# Mutating a nanobody against a Holdemanella sigma factor domain protein

The target is the RNA polymerase sigma factor 70 region 4 type 2 domain-containing protein from Holdemanella.

Target sequence: MIMRIIVLAKLKTTNLIKEVVYINKANRLKEVRPNDALILIKSVGLRKKYEQVLIMRYVYDMSCTEIADALHMEAQTIRNRVCKARKMFDKYVSNL

Starting nanobody, numbered sequentially along the chain: QVQLVESGGGLVQAGGSLRLSCAASGFTDFILKMGWYRQAPGKEREFVAAIISVGGDTYYADSVKGRFTISRDNAKNTVYLQMNSLKPEDTAVYYCAVERAPRRGSSEEYIYWGQGTQVTVSS

Backbone model:
Amino acid sequence: MIMRIIVLAKLKTTNLIKEVVYINKANRLKEVRPNDALILIKSVGLRKKYEQVLIMRYVYDMSCTEIADALHMEAQTIRNRVCKARKMFDKYVSNL
Amino acid sequence: QVQLVESGGGLVQAGGSLRLSCAASGFTDFILKMGWYRQAPGKEREFVAAIISVGGDTYYADSVKGRFTISRDNAKNTVYLQMNSLKPEDTAVYYCAVERAPRRGSSEEYIYWGQGTQVTVSS
């Protein structure tokens, strides 16, 4: 709660902050503007490979198969990576 | 109103170097990938190199690995191809290619092509 209040205070000056405050799971990133989702994902500080797949999945709105094709990787590897990245994101958002 | 402006082609002796540039403008959607393809007379267009916008992963055709380097200016949506140790078989028209992110439920073309720039490598 304290960390969530600090983040909210830093973002309070824009109308978009209220939309970001209600995000409690990665799936809800689809409900906000792509540029706001991008800002929130980057704020988590994930390792590059995890940040990459969250941006592609939730900002670029790509399926795991499309991400796998774009990165020349197996779809299952991307599904596993997205799954892990989502858990880290959800933990971060829960502690705000 | 998408525009791809290629530059840097020309005539060079074998063993020489050239640097191609491609500036992309007019995109309203996120750019997923930028890259280069080439086509020699009587041959099909072939992949050369690509760079992924998110994360910056690079990919190269086997024939150019170690000799060509793709890079990107994040601020300008401009992609570069540094071509070193050029060989006569690198002679081709080089095309800039830009791929946008797919849109759900759309059949729109994802890939945009430049007009091409000639690279000629003499013996």

All structures and outcomes here are computed predictions, with no affinity measurements behind them.

## Trial 1: P102R

P102R, in CDR3, is expected to reduce affinity sharply relative to the starting design, our first template. The proline rests against target M62 and E66; arginine forms a salt bridge with E66 but gives up that packing. In this setting, the charge pair seems a poor exchange for a close fit.

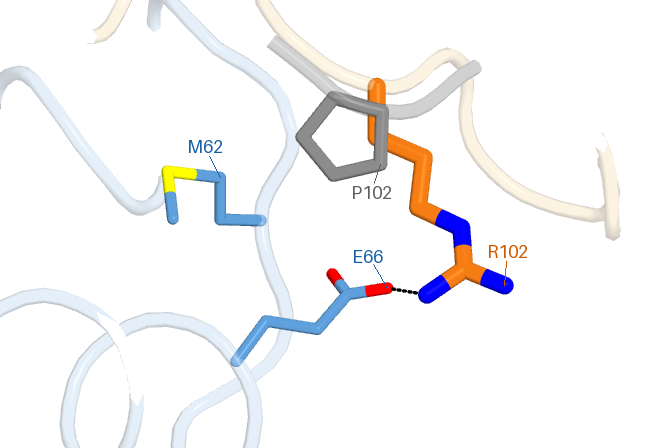
P102R beside target M62 and E66, with the old side chain gray, the new one orange and target residues blue. Here and below, any dashes link polar atoms that lie close in one sampled model; the text goes by what most predictions agree on, which may be fewer bonds.

## Trial 2: S53Y, D57I and Y59A

Combining S53Y, D57I and Y59A in CDR2 is expected to reduce affinity greatly. In the template, S53 grazes target Y60, D57 hydrogen-bonds to target Q52, and Y59 lies against target L71 and H72 while bonding to the L71 backbone. The variant cannot be placed reliably. Losing the ring and the hydrogen bonds may matter, but the mutations cannot be judged separately.

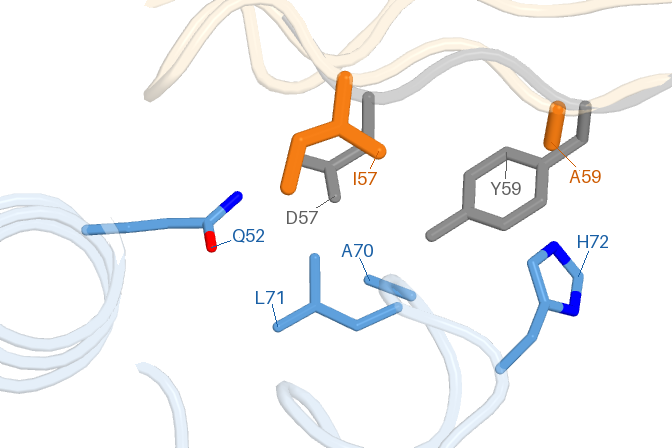
Y59A and D57I with target Q52, A70, L71 and H72.

## Trial 3: P102L

A large reduction in affinity is expected from P102L. Leucine loses the packing against target M62 and E66 and only brushes Y60 and D61. Hydrophobicity alone apparently cannot replace the compact proline ring, which may also help shape CDR3.

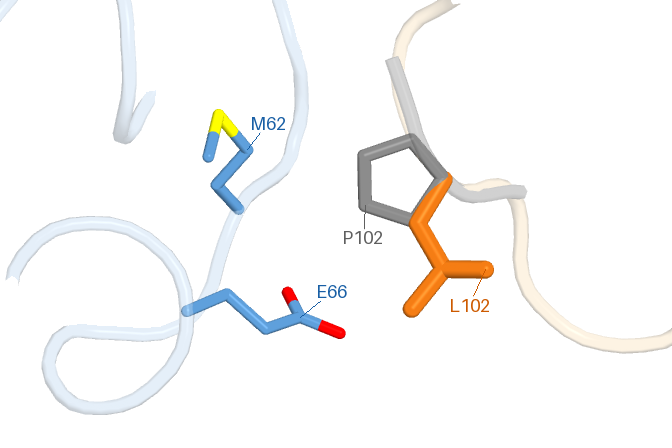
P102L near target M62 and E66.

## Trial 4: I52V

The CDR2 mutation I52V is expected to enhance affinity, and it joins the template. Valine keeps the β-branched shape with one carbon fewer, and both residues sit against target L71. A more comfortable fit against that helix is plausible, though the contacts do not explain the gain.

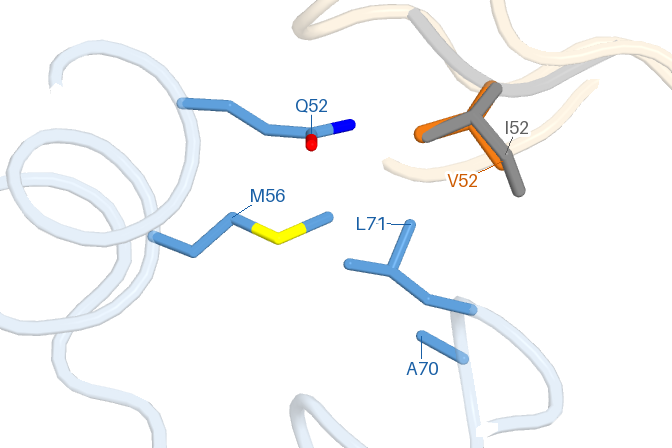
I52V among target Q52, M56, A70 and L71.

## Trial 5: P102R

Repeated on the V52 template, P102R is again expected to reduce affinity substantially. Arginine makes the same trade of packing against target M62 and E66 for a salt bridge to E66. Trimming binder position 52 seems to do little for this part of the interface.

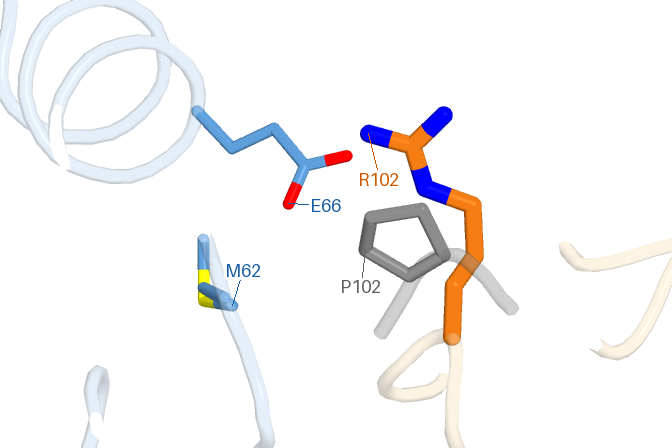
P102R alongside target M62 and E66.

## Trial 6: L32A

In CDR1, L32A is expected to reduce affinity markedly. Leucine spans target Y60 and M62, whereas alanine reaches only M62. Its neighbours are affected too: binder I31 loses its backbone hydrogen bond to target Y60, and binder K33 stops packing against target A70, although it gains a hydrogen bond to H72. A methyl group is probably too small to seat this loop well.

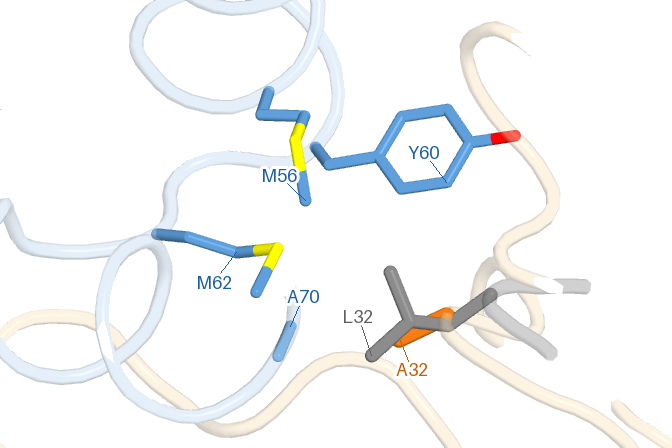
L32A with target M56, Y60, M62 and A70.

## Trial 7: F30L, I31M and L32Y

With F30L, I31M and L32Y together in CDR1, the expectation is greatly reduced affinity. The template gathers these residues around target Y60: F30 contacts it along with target P34 and V59, I31 bonds to it through the backbone, and L32 touches it and target M62. No dependable pose emerges for the variant. Redistributing bulk around Y60 may spoil the fit, but no single mutation can be blamed.

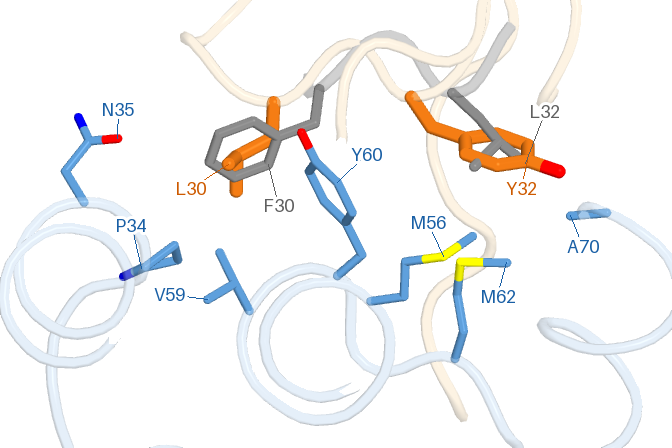
F30L and L32Y near target P34, V59, Y60 and M62.

## Trial 8: K33E

Reversing a CDR1 charge with K33E is expected to reduce affinity severely. The lysine lies against target A70 and hydrogen-bonds to its backbone. The variant's placement is uncertain, but glutamate is shorter, cannot donate a side-chain hydrogen bond, and might be repelled by nearby target D69.

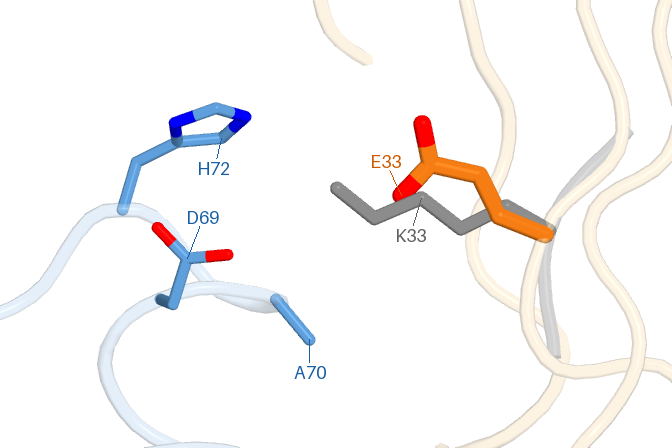
K33E laid onto the template's pose, with target D69, A70 and H72.

## Trial 9: V54I

V54I adds one carbon in CDR2 and is expected to reduce affinity steeply. Valine nestles among target Q52, I55, M56 and Y60, with a backbone hydrogen bond to Q52. Isoleucine keeps all of this except the M56 contact. Losing contact by growing suggests a snug site where the longer branch cannot settle as deeply.

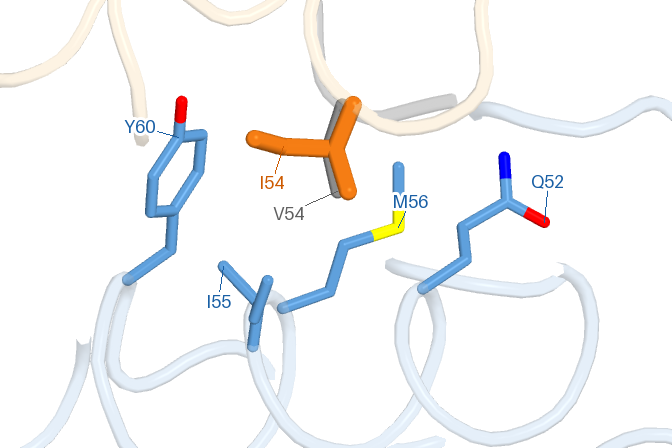
V54I among target Q52, I55, M56 and Y60.

## Trial 10: F30M, L32Y and A101G

F30M and L32Y in CDR1, together with A101G in CDR3, are expected to reduce affinity by a wide margin. All three original side chains lean on target Y60, and the variant has no reliable binding geometry. The mutations remove a ring, add bulk and delete a methyl group, respectively, and any of these could disturb that patch. As in trial 7, the effect of L32Y is not isolated.

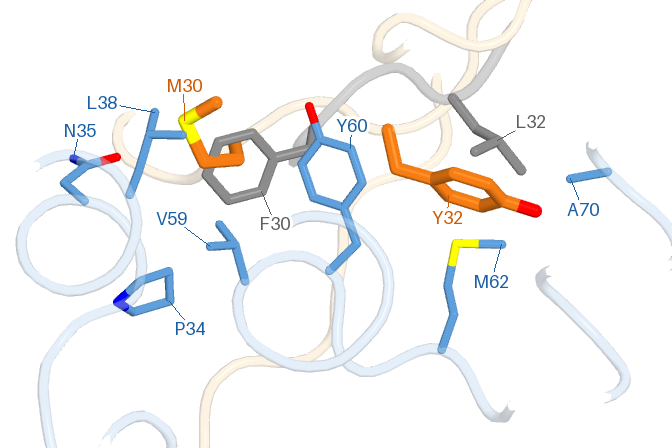
F30M and L32Y with target P34, V59, Y60 and M62.

## Trial 11: V54W

For V54W, much reduced affinity is expected. The new contacts cannot be established, but an indole is probably too large for the space valine occupies among target Q52, I55, M56 and Y60. This agrees with the size limit suggested by isoleucine.

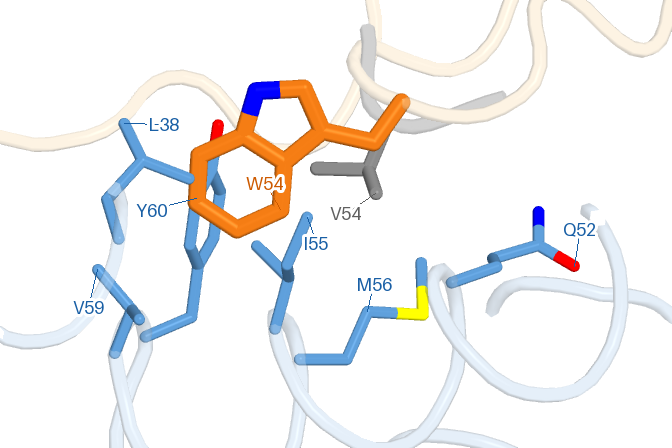
V54W superimposed on the template's pose, near target Q52, I55, M56 and Y60.

## Trial 12: F30L, K33V and S53V

The combination of F30L, K33V and S53V is expected to reduce affinity heavily. It removes the ring facing target P34, V59 and Y60, the lysine bonded to target A70, and the serine skimming Y60. Without a trustworthy pose, the loss cannot be divided among them.

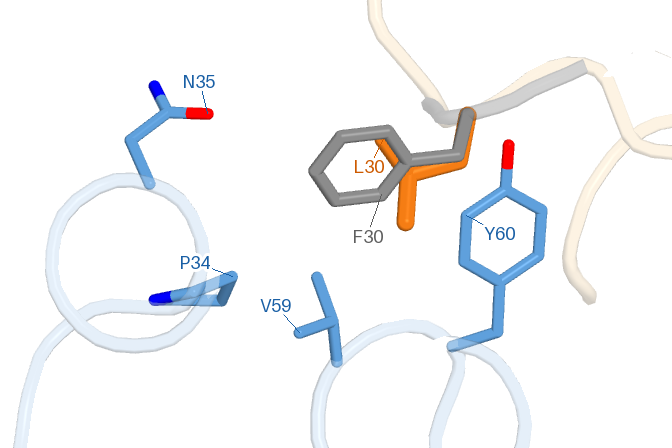
F30L laid onto the template's pose, with target P34, N35, V59 and Y60.

## Trial 13: K33T

K33T on its own brings a large expected reduction in affinity. The variant's pose is unresolved, but threonine probably lacks the reach to reproduce lysine's contacts with target A70. Since threonine is neutral, repulsion cannot explain both this result and K33E; losing the long side chain and its amine could.

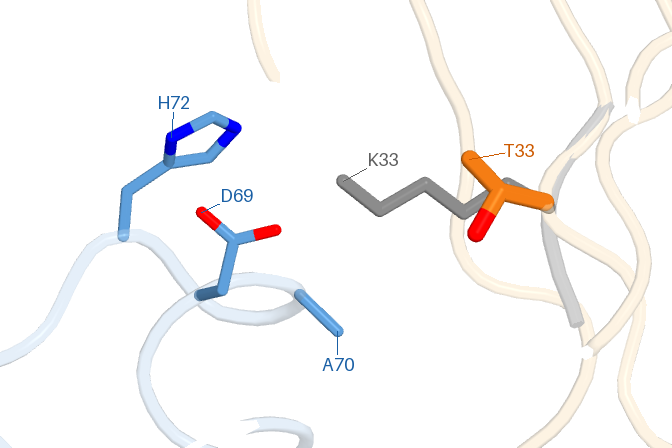
K33T superimposed on the template's pose, beside target D69, A70 and H72.

## Trial 14: P102N

Back in CDR3, P102N is expected to reduce affinity, though less drastically than arginine or leucine. Asparagine loses target M62 and keeps only a glancing contact with E66. Its amide appears to offer little in return for proline's packing.

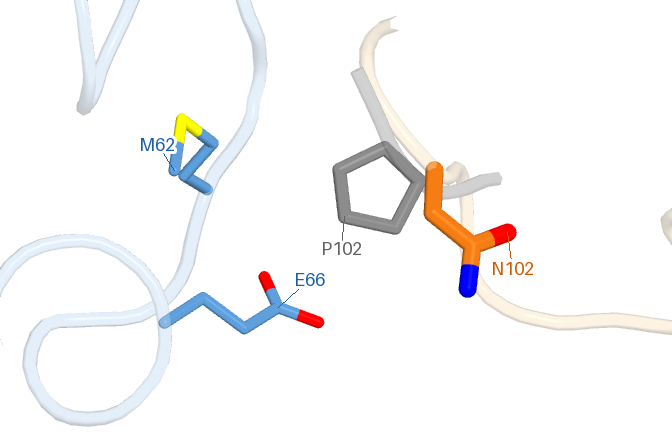
P102N near target M62 and E66.

## Trial 15: P102H

P102H is expected to reduce affinity strongly. The variant cannot be positioned with confidence, so its contacts offer no explanation. Perhaps the flat imidazole cannot mimic proline's fit against target M62 and E66.

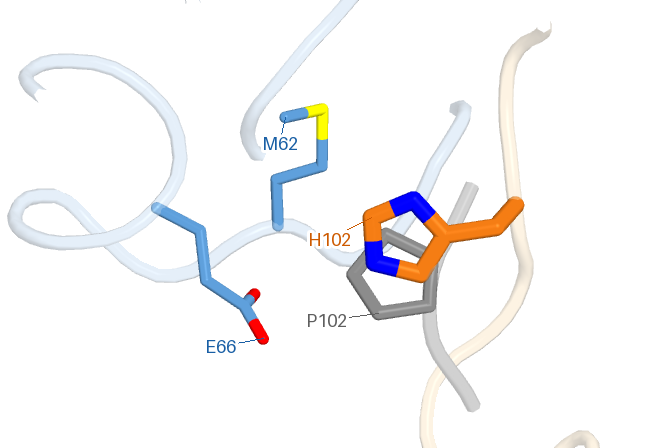
P102H with target M62 and E66.

## Trial 16: L32V

Enhanced affinity is expected from L32V, which is carried forward with V52. Valine still touches target Y60 and M62. Binder K33 gains a hydrogen bond to target H72, while binder I31 loses its backbone bond to Y60.

Alanine produces that same exchange with the opposite outcome, so the new bond cannot be the whole explanation. Valine may be small enough to let CDR1 adjust, yet large enough to preserve the packing that alanine loses.

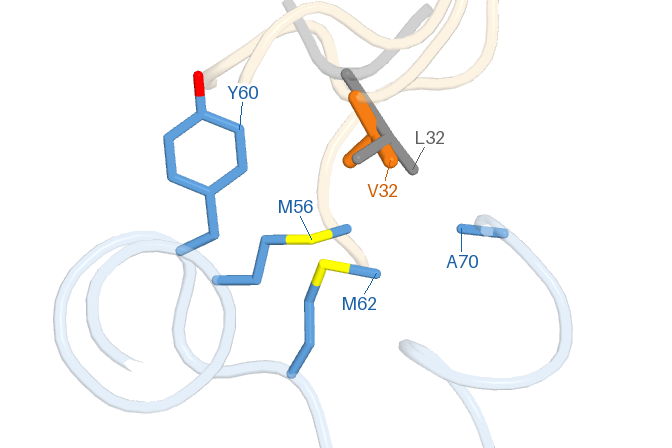
L32V among target M56, Y60, M62 and A70.

## Trial 17: P102R

On the template carrying V32 and V52, P102R is expected to reduce affinity, though less than in its earlier trials. Proline now packs only against target E66, which arginine scarcely reaches. Binder R104 also loses its salt bridge to E66, and binder V32 loses contact with target Y60. The smaller penalty may reflect proline having no M62 contact left to lose.

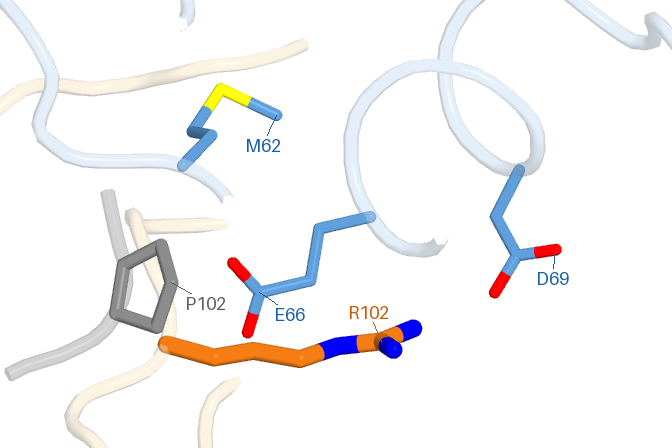
P102R near target M62, E66 and D69.

## Trial 18: D57N, Y59F and P102R

D57N and Y59F in CDR2, combined with P102R, are expected to enhance affinity, and all three are kept. N57 retains the hydrogen bond to target Q52 without a negative charge. F59 gives up the bond to the target L71 backbone but stays against L71 and H72. R102 now both packs against target E66 and forms a salt bridge with it, while binder V32 again loses Y60.

Because P102R alone is unfavorable on this template, the CDR2 pair evidently makes the difference. It may help arginine settle or simply outweigh its cost, and the contributions of N57 and F59 remain unseparated.

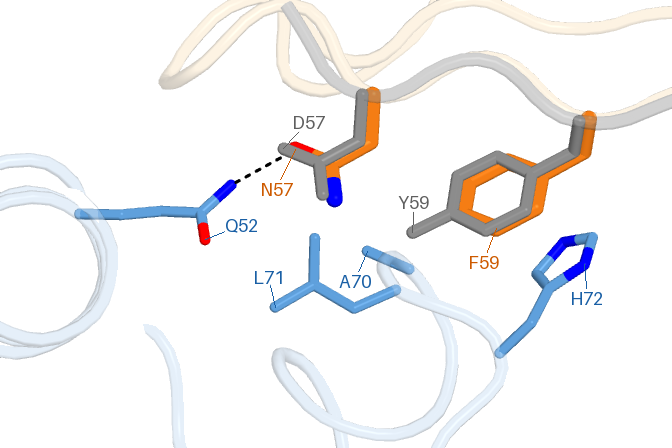
Y59F and D57N with target Q52, A70, L71 and H72.

## The design with L32V, I52V, D57N, Y59F and P102R

Trial 18 gives the best design overall, and its five mutations together are expected to enhance affinity greatly over the start. Its interface is predicted with confidence.

Final sequence: QVQLVESGGGLVQAGGSLRLSCAASGFTDFIVKMGWYRQAPGKEREFVAAIVSVGGNTFYADSVKGRFTISRDNAKNTVYLQMNSLKPEDTAVYYCAVERARRRGSSEEYIYWGQGTQVTVSS

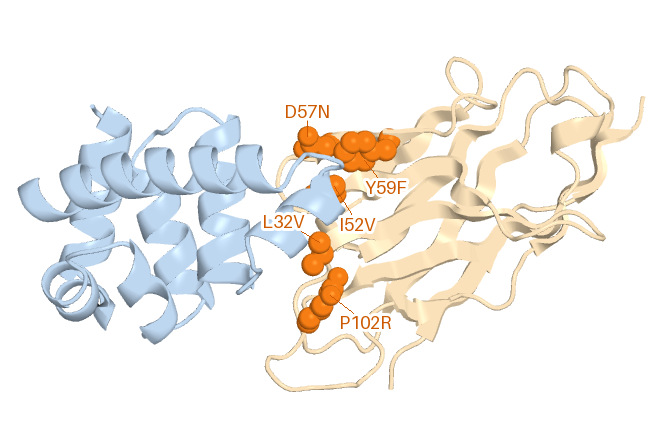
The whole final complex, with the target pale blue, the binder pale orange and side chains that differ from the start as orange spheres.

## What this target wants from a binder

The predictions favor compact hydrophobic side chains against the target's helices and adjoining loop. Valine suits binder position 54, among target Q52, I55, M56 and Y60; position 52, against L71; and position 32, against M62. Aromatic rings complete the packing, with binder F30 on target P34, V59 and Y60, and binder F59 on L71 and H72, although neither ring is ever removed in isolation.

Among polar residues, they favor lysine at binder position 33, reaching the target A70 backbone and H72, and a hydrogen-bonding partner for target Q52 at position 57. Position 102 appears to need close packing against target E66, supplied by proline or, in the company of N57 and F59, by arginine.

The changes predicted to weaken binding, and so best avoided, are enlarging V54, cutting position 32 down to alanine, putting a short or acidic residue at 33, and replacing P102 on its own. Reshaping several residues around target Y60 at once is also disfavored, and a new salt bridge or hydrogen bond seems unlikely to pay for packing lost at the mutated position.